# Editing a nanobody against a pyridoxamine 5'-phosphate oxidase family protein

Our target is a pyridoxamine 5'-phosphate oxidase family protein from Ruminococcus sp. YH-rum2234.

Target sequence: MKEVYEFLKNCGTFYLATEENGQPHVRPFGAVCEFEGKLYIVTNNQKKVYRQMLKNGKVEICGMNNGKWIRVEGTVKEDLRREARVAMMENNTAALSSMYSVDDNLMTVLYFEGGTATIYSFTEEPKVIKM

Starting nanobody, numbered sequentially along the chain: DVQLVESGGGLVQPGGSLRLSCAASESIIEDYTMAWYRQGPGEQRELVAVINLVDRTAYADSVKGRFTISRDNAKNMVYLLMSNLRPEDTAVYYCNRNPKSPWGQGTQVTVSS

The predicted pose of the binder on its target:
Amino acid sequence: MKEVYEFLKNCGTFYLATEENGQPHVRPFGAVCEFEGKLYIVTNNQKKVYRQMLKNGKVEICGMNNGKWIRVEGTVKEDLRREARVAMMENNTAALSSMYSVDDNLMTVLYFEGGTATIYSFTEEPKVIKM
Amino acid sequence: DVQLVESGGGLVQPGGSLRLSCAASESIIEDYTMAWYRQGPGEQRELVAVINLVDRTAYADSVKGRFTISRDNAKNMVYLLMSNLRPEDTAVYYCNRNPKSPWGQGTQVTVSS
Repeated sequence: MKEVYEFLKNCGTFYLATEENGQPHVRPFGAVCEFEGKLYIVTNNQKKVYRQMLKNGKVEICGMNNGKWIRVEGTVKEDLRREARVAMMENNTAALSSMYSVDDNLMTVLYFEGGTATIYSFTEEPKVIKM
Repeated sequence: DVQLVESGGGLVQPGGSLRLSCAASESIIEDYTMAWYRQGPGEQRELVAVINLVDRTAYADSVKGRFTISRDNAKNMVYLLMSNLRPEDTAVYYCNRNPKSPWGQGTQVTVSS
């Protein structure tokens, strides 16, 4: 888990793929945290991506950094607890504080419930990490 | 754009129960996280309960175990069942999906000591 989090953090920007009625959708994401041993992402509960993830939590993340790239596949679920939103805000204050507050009923966090991360390079065998 | 009308408030004794209702003018509640807020005398509006699109819920610590949020998508209704009421629960209660959306008139709950 720690290695997956650090890789994504160091990408800065990573890309989240979701699905709606058989159609894939993808957009950039920039904030990630580790909380209670799980990988968390953040969004606005008014966006299509939020509704897509709640209706079908199967997602994939892709990020590239320093000639390596990661694919994280798994199922996400919303965490409604305040402490999860606080953890995300504290780990990403500069990026998030102008857009959200932890009690605004807009900021929402989701975590990977299990899943598989694979780190690729041009020179080594892929490294598989169970989450 | 969508009107939300709160009702069900009133005067109640400590320890009593009330069920608040939130009626939506359109079929929108199934697509959004819905929430109840309250604003006590001289206080800021505070989040009390939320329910997401798949009916998972969360509550403020001050009401956990005493309040229950629910919804009926067929009737376009969101509910707040309040039990074991205390004088501190006295407030105007509002429902909303997005805190940037216009607020309704709310419904007054008064718990007399």

Nothing here is measured in a lab: every structure and every outcome is a computed prediction.

## Round 1: S101R

We begin with S101R in CDR3, which outperforms the starting design in silico and becomes the incumbent. Neither the serine nor the arginine keeps a consistent hold on the target, so the contacts leave this gain unexplained.

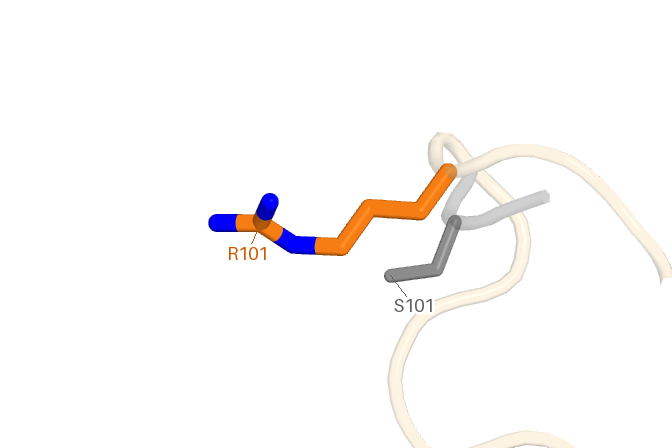
S101R, with no target residue near enough to draw; close-ups show the old side chain in gray, the new one in orange and target residues in blue. In every panel, a dashed line is a polar contact in that particular model; some don't hold up in repeat predictions, and the text doesn't count them.

## Round 2: D31Q

D31Q, in CDR1, ties with the incumbent, which stays. The aspartate lies against target R51 and forms a salt bridge with K55, while neutral glutamine only grazes R51. That salt bridge appears to be worth little.

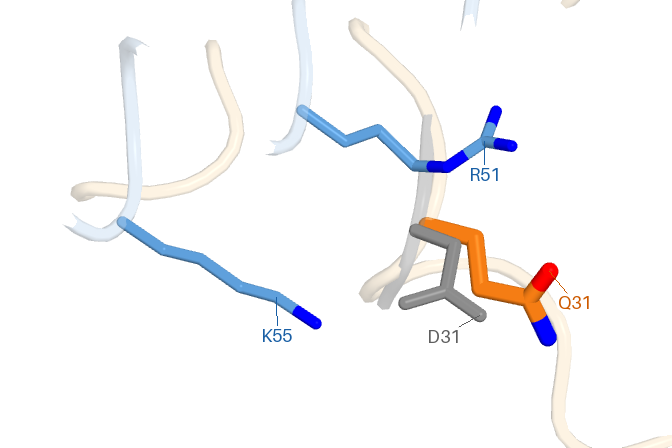
D31Q beside target R51 and K55.

## Round 3: N52F

Moving to CDR2, N52F underperforms by a wide margin in silico. The asparagine hydrogen-bonds to target E78, and with phenylalanine we get no reliable placement of the nanobody. The ring cannot donate that bond and may also be too bulky.

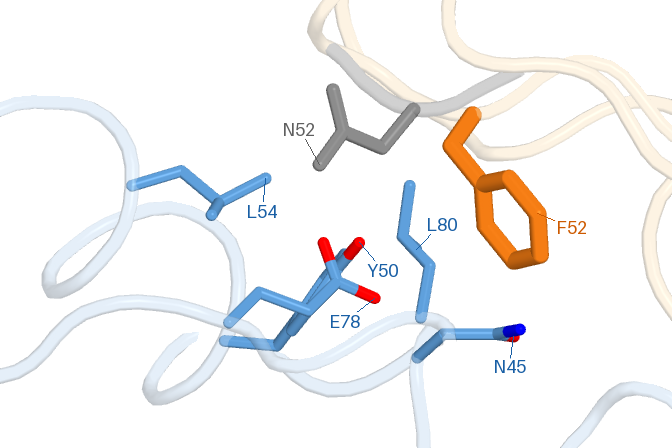
N52F with target Y50, L54, E78 and L80.

## Round 4: K100W

With K100W in CDR3, the design badly underperforms in silico. Lysine and tryptophan both rest on target L106. The variant even adds hydrogen bonds, from the binder's R97 backbone to target N105 and from binder N98 to target Q46. These contacts do not account for the drop.

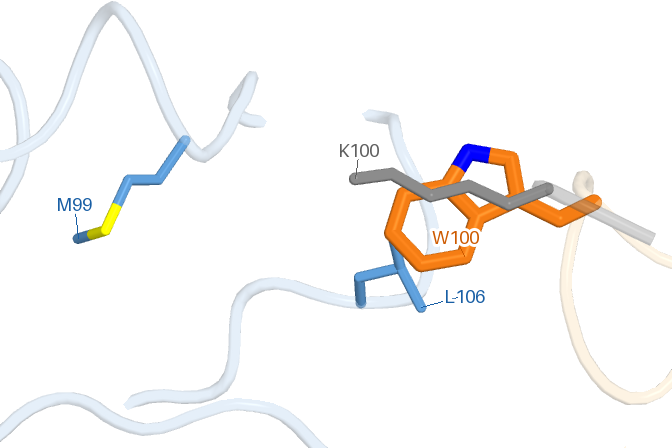
K100W near target M99 and L106.

## Round 5: N52Y

Back in CDR2, N52Y heavily underperforms the incumbent in silico. Once again, the asparagine's bond to target E78 gives way to an uncertain pose. Tyrosine has a hydroxyl to donate, so a donor alone seems insufficient; size and reach probably matter too.

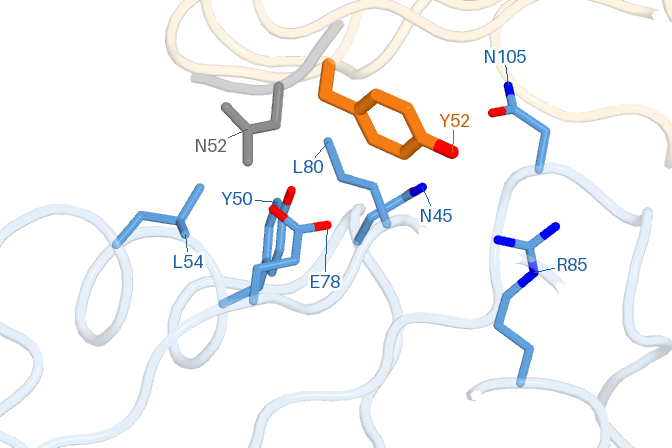
N52Y with target Y50, E78, L80 and R85.

## Round 6: T33Q+R97T+N98Q

T33Q+R97T+N98Q, spanning CDR1 and CDR3, underperforms severely in silico. Binder position 33 trades its hydrogen bond to target Y50 for one to N105. Position 97 loses its backbone bond to target Q46 and merely brushes Q46 and N105. Binder Q98 keeps the Q46 contact and adds L106, while framework Y37 gains a bond to target N105. The lost bonds may matter more than the new ones, but we cannot single out an edit.

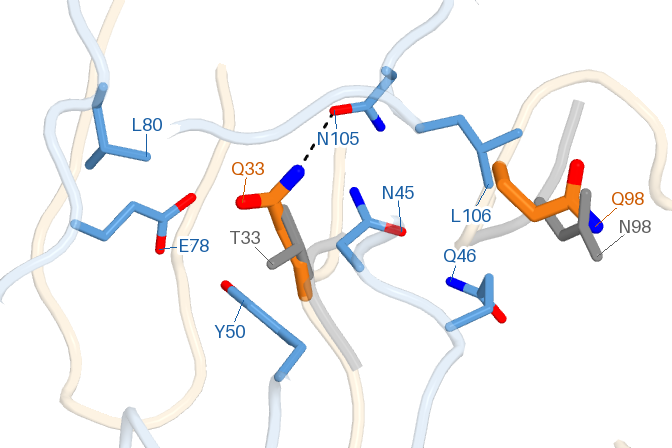
T33Q and N98Q with target Q46, Y50, N105 and L106.

## Round 7: P99R

In silico, the CDR3 edit P99R underperforms the incumbent. Proline sits against target L106; arginine, which has a backbone NH, instead contacts D104 and bonds to it backbone to backbone. Around it, binder R97 moves its backbone bond from target Q46 to N105, though it still bonds to Q46 another way. Binder N98 slides from target Q46 to L106, and binder D31 loses its salt bridge. This rearrangement may cost more than the new bond returns.

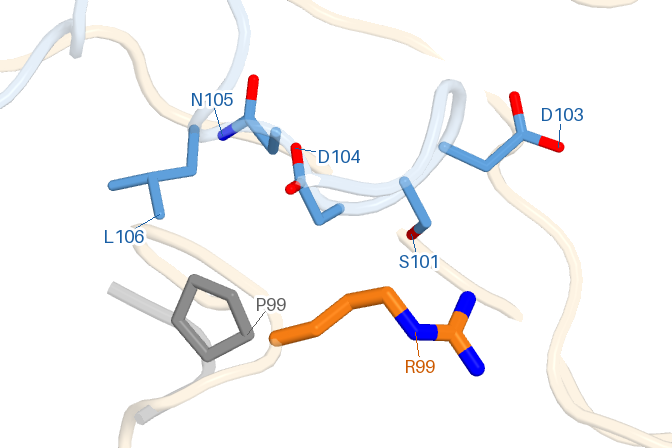
P99R beside target D103, D104, N105 and L106.

## Round 8: V50I+A58K+N98R

V50I+A58K+N98R, across CDR2 and CDR3, underperforms sharply in silico. In the incumbent, V50 skims target L80 and N105, A58 rests on L80, and N98 rests on Q46. The variant has no dependable pose. All three side chains grow and two gain charge, so crowding is plausible, though we cannot say where.

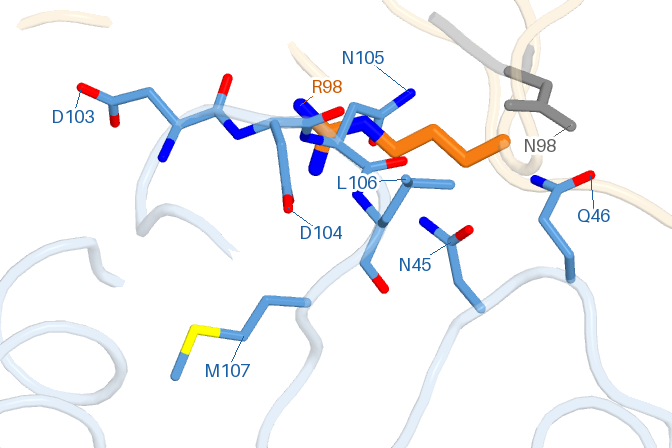
N98R laid onto the earlier design's pose, near target Q46, D104, N105 and L106.

## Round 9: A35Y+R56T+N98Y

A35Y+R56T+N98Y touches all three CDRs and underperforms in silico. Binder Y35 keeps the alanine's contact with target N105 and adds hydrogen bonds to N45 and the N105 backbone; binder Y37 also bonds to N105. Position 56 exchanges a bond to the target's E78 backbone for contact with L80. Binder Y98 reaches target L106 as well as Q46, while binder P99 and K100 lose L106. The ring may displace them, but the edits are not tested separately.

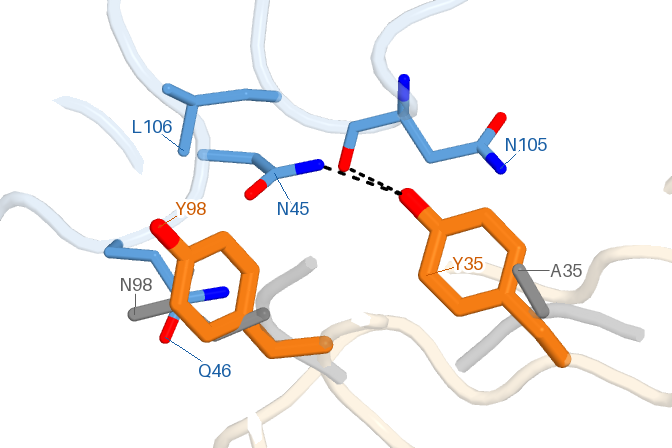
A35Y and N98Y with target N45, Q46, N105 and L106.

## Round 10: D31E

D31E, in CDR1, comes out level with the incumbent, which we keep. Glutamate preserves the charge, yet loses the salt bridge to target K55 and only skims R51. As with glutamine, we see no evident cost.

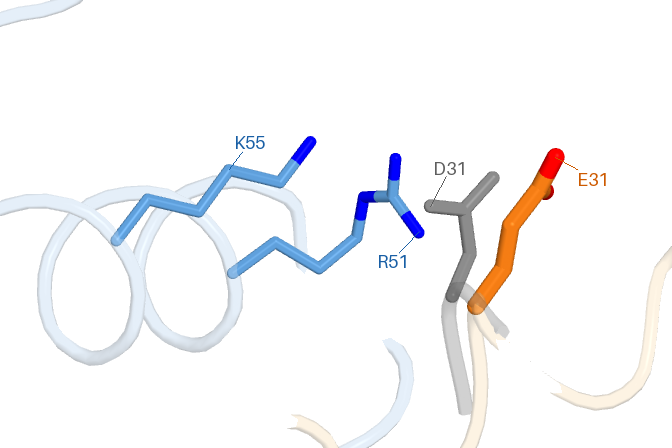
D31E beside target R51 and K55.

## Round 11: A35R

Also in CDR1, A35R greatly underperforms in silico. Alanine fits against target N105, whereas arginine leaves the complex without a trustworthy pose. There is probably little room here for a long, charged side chain.

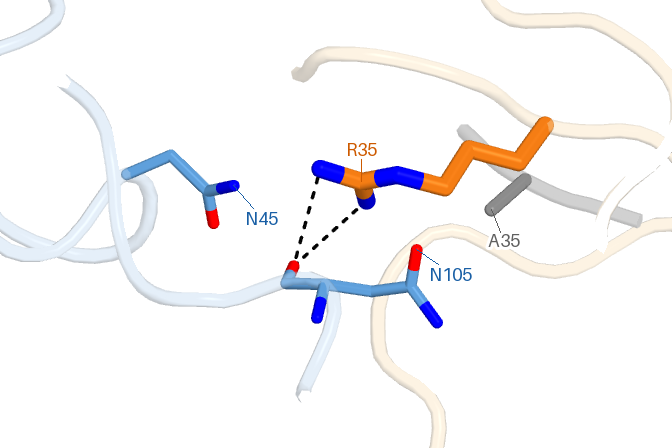
A35R near target N45 and N105.

## Round 12: N98G

N98G, in CDR3, outperforms the incumbent by a wide margin in silico and replaces it. Asparagine leans on target Q46; glycine hardly touches Q46 or N105. Binder K100 leaves target L106, and binder R56 loses its bond to the E78 backbone, ending up near the similarly charged target K77. So we have a gain despite thinner contacts. Perhaps glycine relieves crowding or permits a backbone shape that seats the loop better.

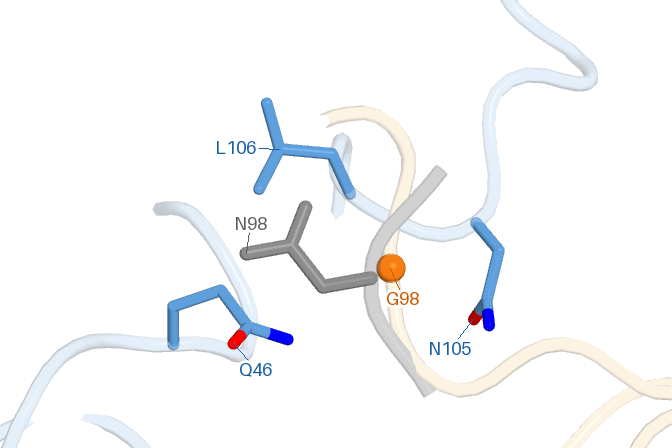
N98G with target Q46, N105 and L106.

## Round 13: T33S

The CDR1 edit T33S underperforms the new incumbent in silico. Both residues hydrogen-bond to target Y50, but only threonine also makes a backbone bond to N105. Binder R56 moves off target K77 and regains the E78 backbone, without rescuing the design. Threonine's methyl group may help hold this stretch in position.

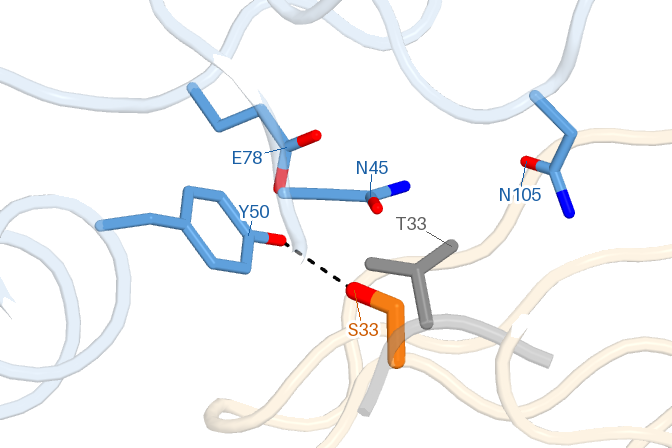
T33S with target N45, Y50, E78 and N105.

## Round 14: R56S

R56S, in CDR2, matches the incumbent and is not kept. Arginine sits near the positive charge of target K77, while serine just brushes L80. Removing that possible repulsion does little by itself.

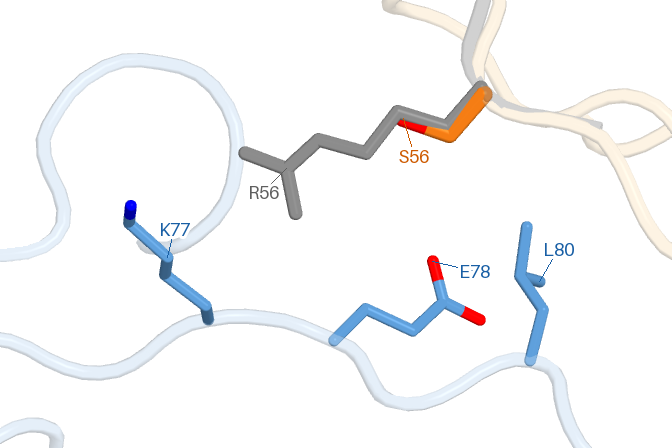
R56S near target K77, E78 and L80.

## Round 15: N96M

Here N96M, in CDR3, underperforms markedly in silico. Asparagine hydrogen-bonds to target N105, whereas methionine only grazes D104 and N105. Binder R97 also loses its backbone bond to target Q46, as binder P99 moves against Q46. We can infer that the small amide helps anchor the loop.

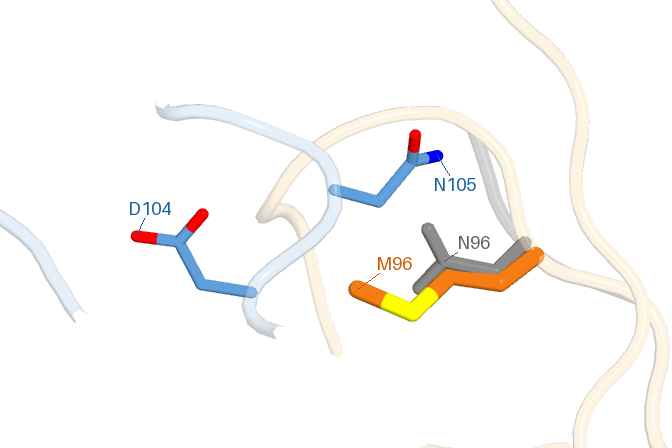
N96M beside target D104 and N105.

## Round 16: L53I+R56S+P99S

L53I+R56S+P99S, in CDR2 and CDR3, outperforms the incumbent in silico and takes over. Binder I53 keeps the leucine's contacts with target Y50, R51 and L54 but gives up K55. Binder S56 leaves target K77 and lightly touches L80. Binder S99 shifts from target L106 to D104, bonding to its backbone through both main chain and side chain, and binder K100 returns to L106.

Since R56S alone is neutral, the other edits are likelier contributors, though neither is isolated. Arginine at 99 also reaches the D104 backbone in round 7 and loses, so that bond alone is no guarantee. Serine's small size, its hydroxyl or the neighboring G98 may make the difference.

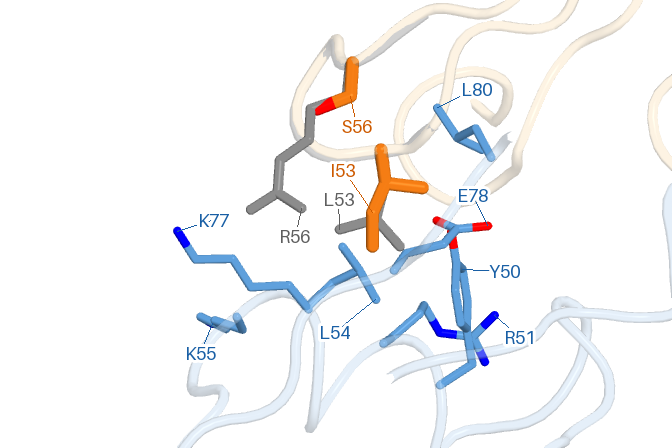
L53I and R56S with target Y50, R51, L54, K55, K77 and L80.

## Round 17: N52V

With N52V in CDR2, the design underperforms substantially in silico. Valine keeps the asparagine's contact with target L80 but cannot bond to E78. Binder I53 loses target Y50, and a new bond from binder K100 to the target's M99 backbone does not compensate. Valine is compact, so bulk alone seems unable to explain the losses at this position.

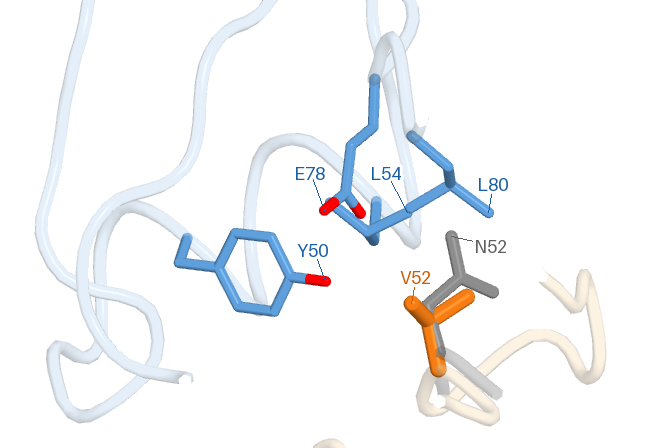
N52V with target Y50, L54, E78 and L80.

## What this target wants

Our best design comes from round 16. It carries L53I+R56S+N98G+P99S+S101R and far outperforms the start in silico, with a confidently predicted interface.

Final sequence: DVQLVESGGGLVQPGGSLRLSCAASESIIEDYTMAWYRQGPGEQRELVAVINIVDSTAYADSVKGRFTISRDNAKNMVYLLMSNLRPEDTAVYYCNRGSKRPWGQGTQVTVSS

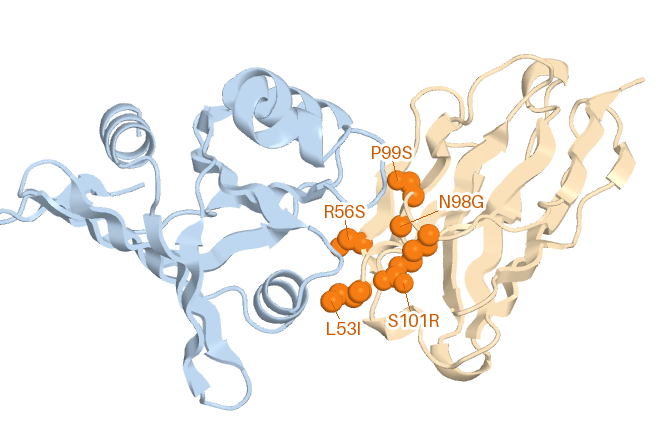
The whole final complex, with the target in pale blue, the binder in pale orange and side chains that differ from the start as orange spheres.

The predictions favor compact polar anchors: binder T33 bonding to target Y50 and N105, binder N52 to target E78, and binder N96, whose bond to target N105 is seen in round 15. Beside these, binder I53 and V54 offer aliphatic surface to the target helix around L54, and binder A58 meets target L80. Framework Y37 and L47 contact the target loop at D103.

In CDR3, the predictions favor glycine at 98 and, as part of a combined edit, serine at 99 against the target's D104 backbone. The binder's R97 backbone holds target Q46, binder K100 rests on target L106, and in this final model binder R101 also bonds to Q46.

Binder positions 31 and 56 look tolerant. The predictions argue against aromatics or valine at 52, serine at 33, arginine at 35 or 99, methionine at 96 and tryptophan at 100. Above all, they seem to reward small, well-placed side chains over extra contacts.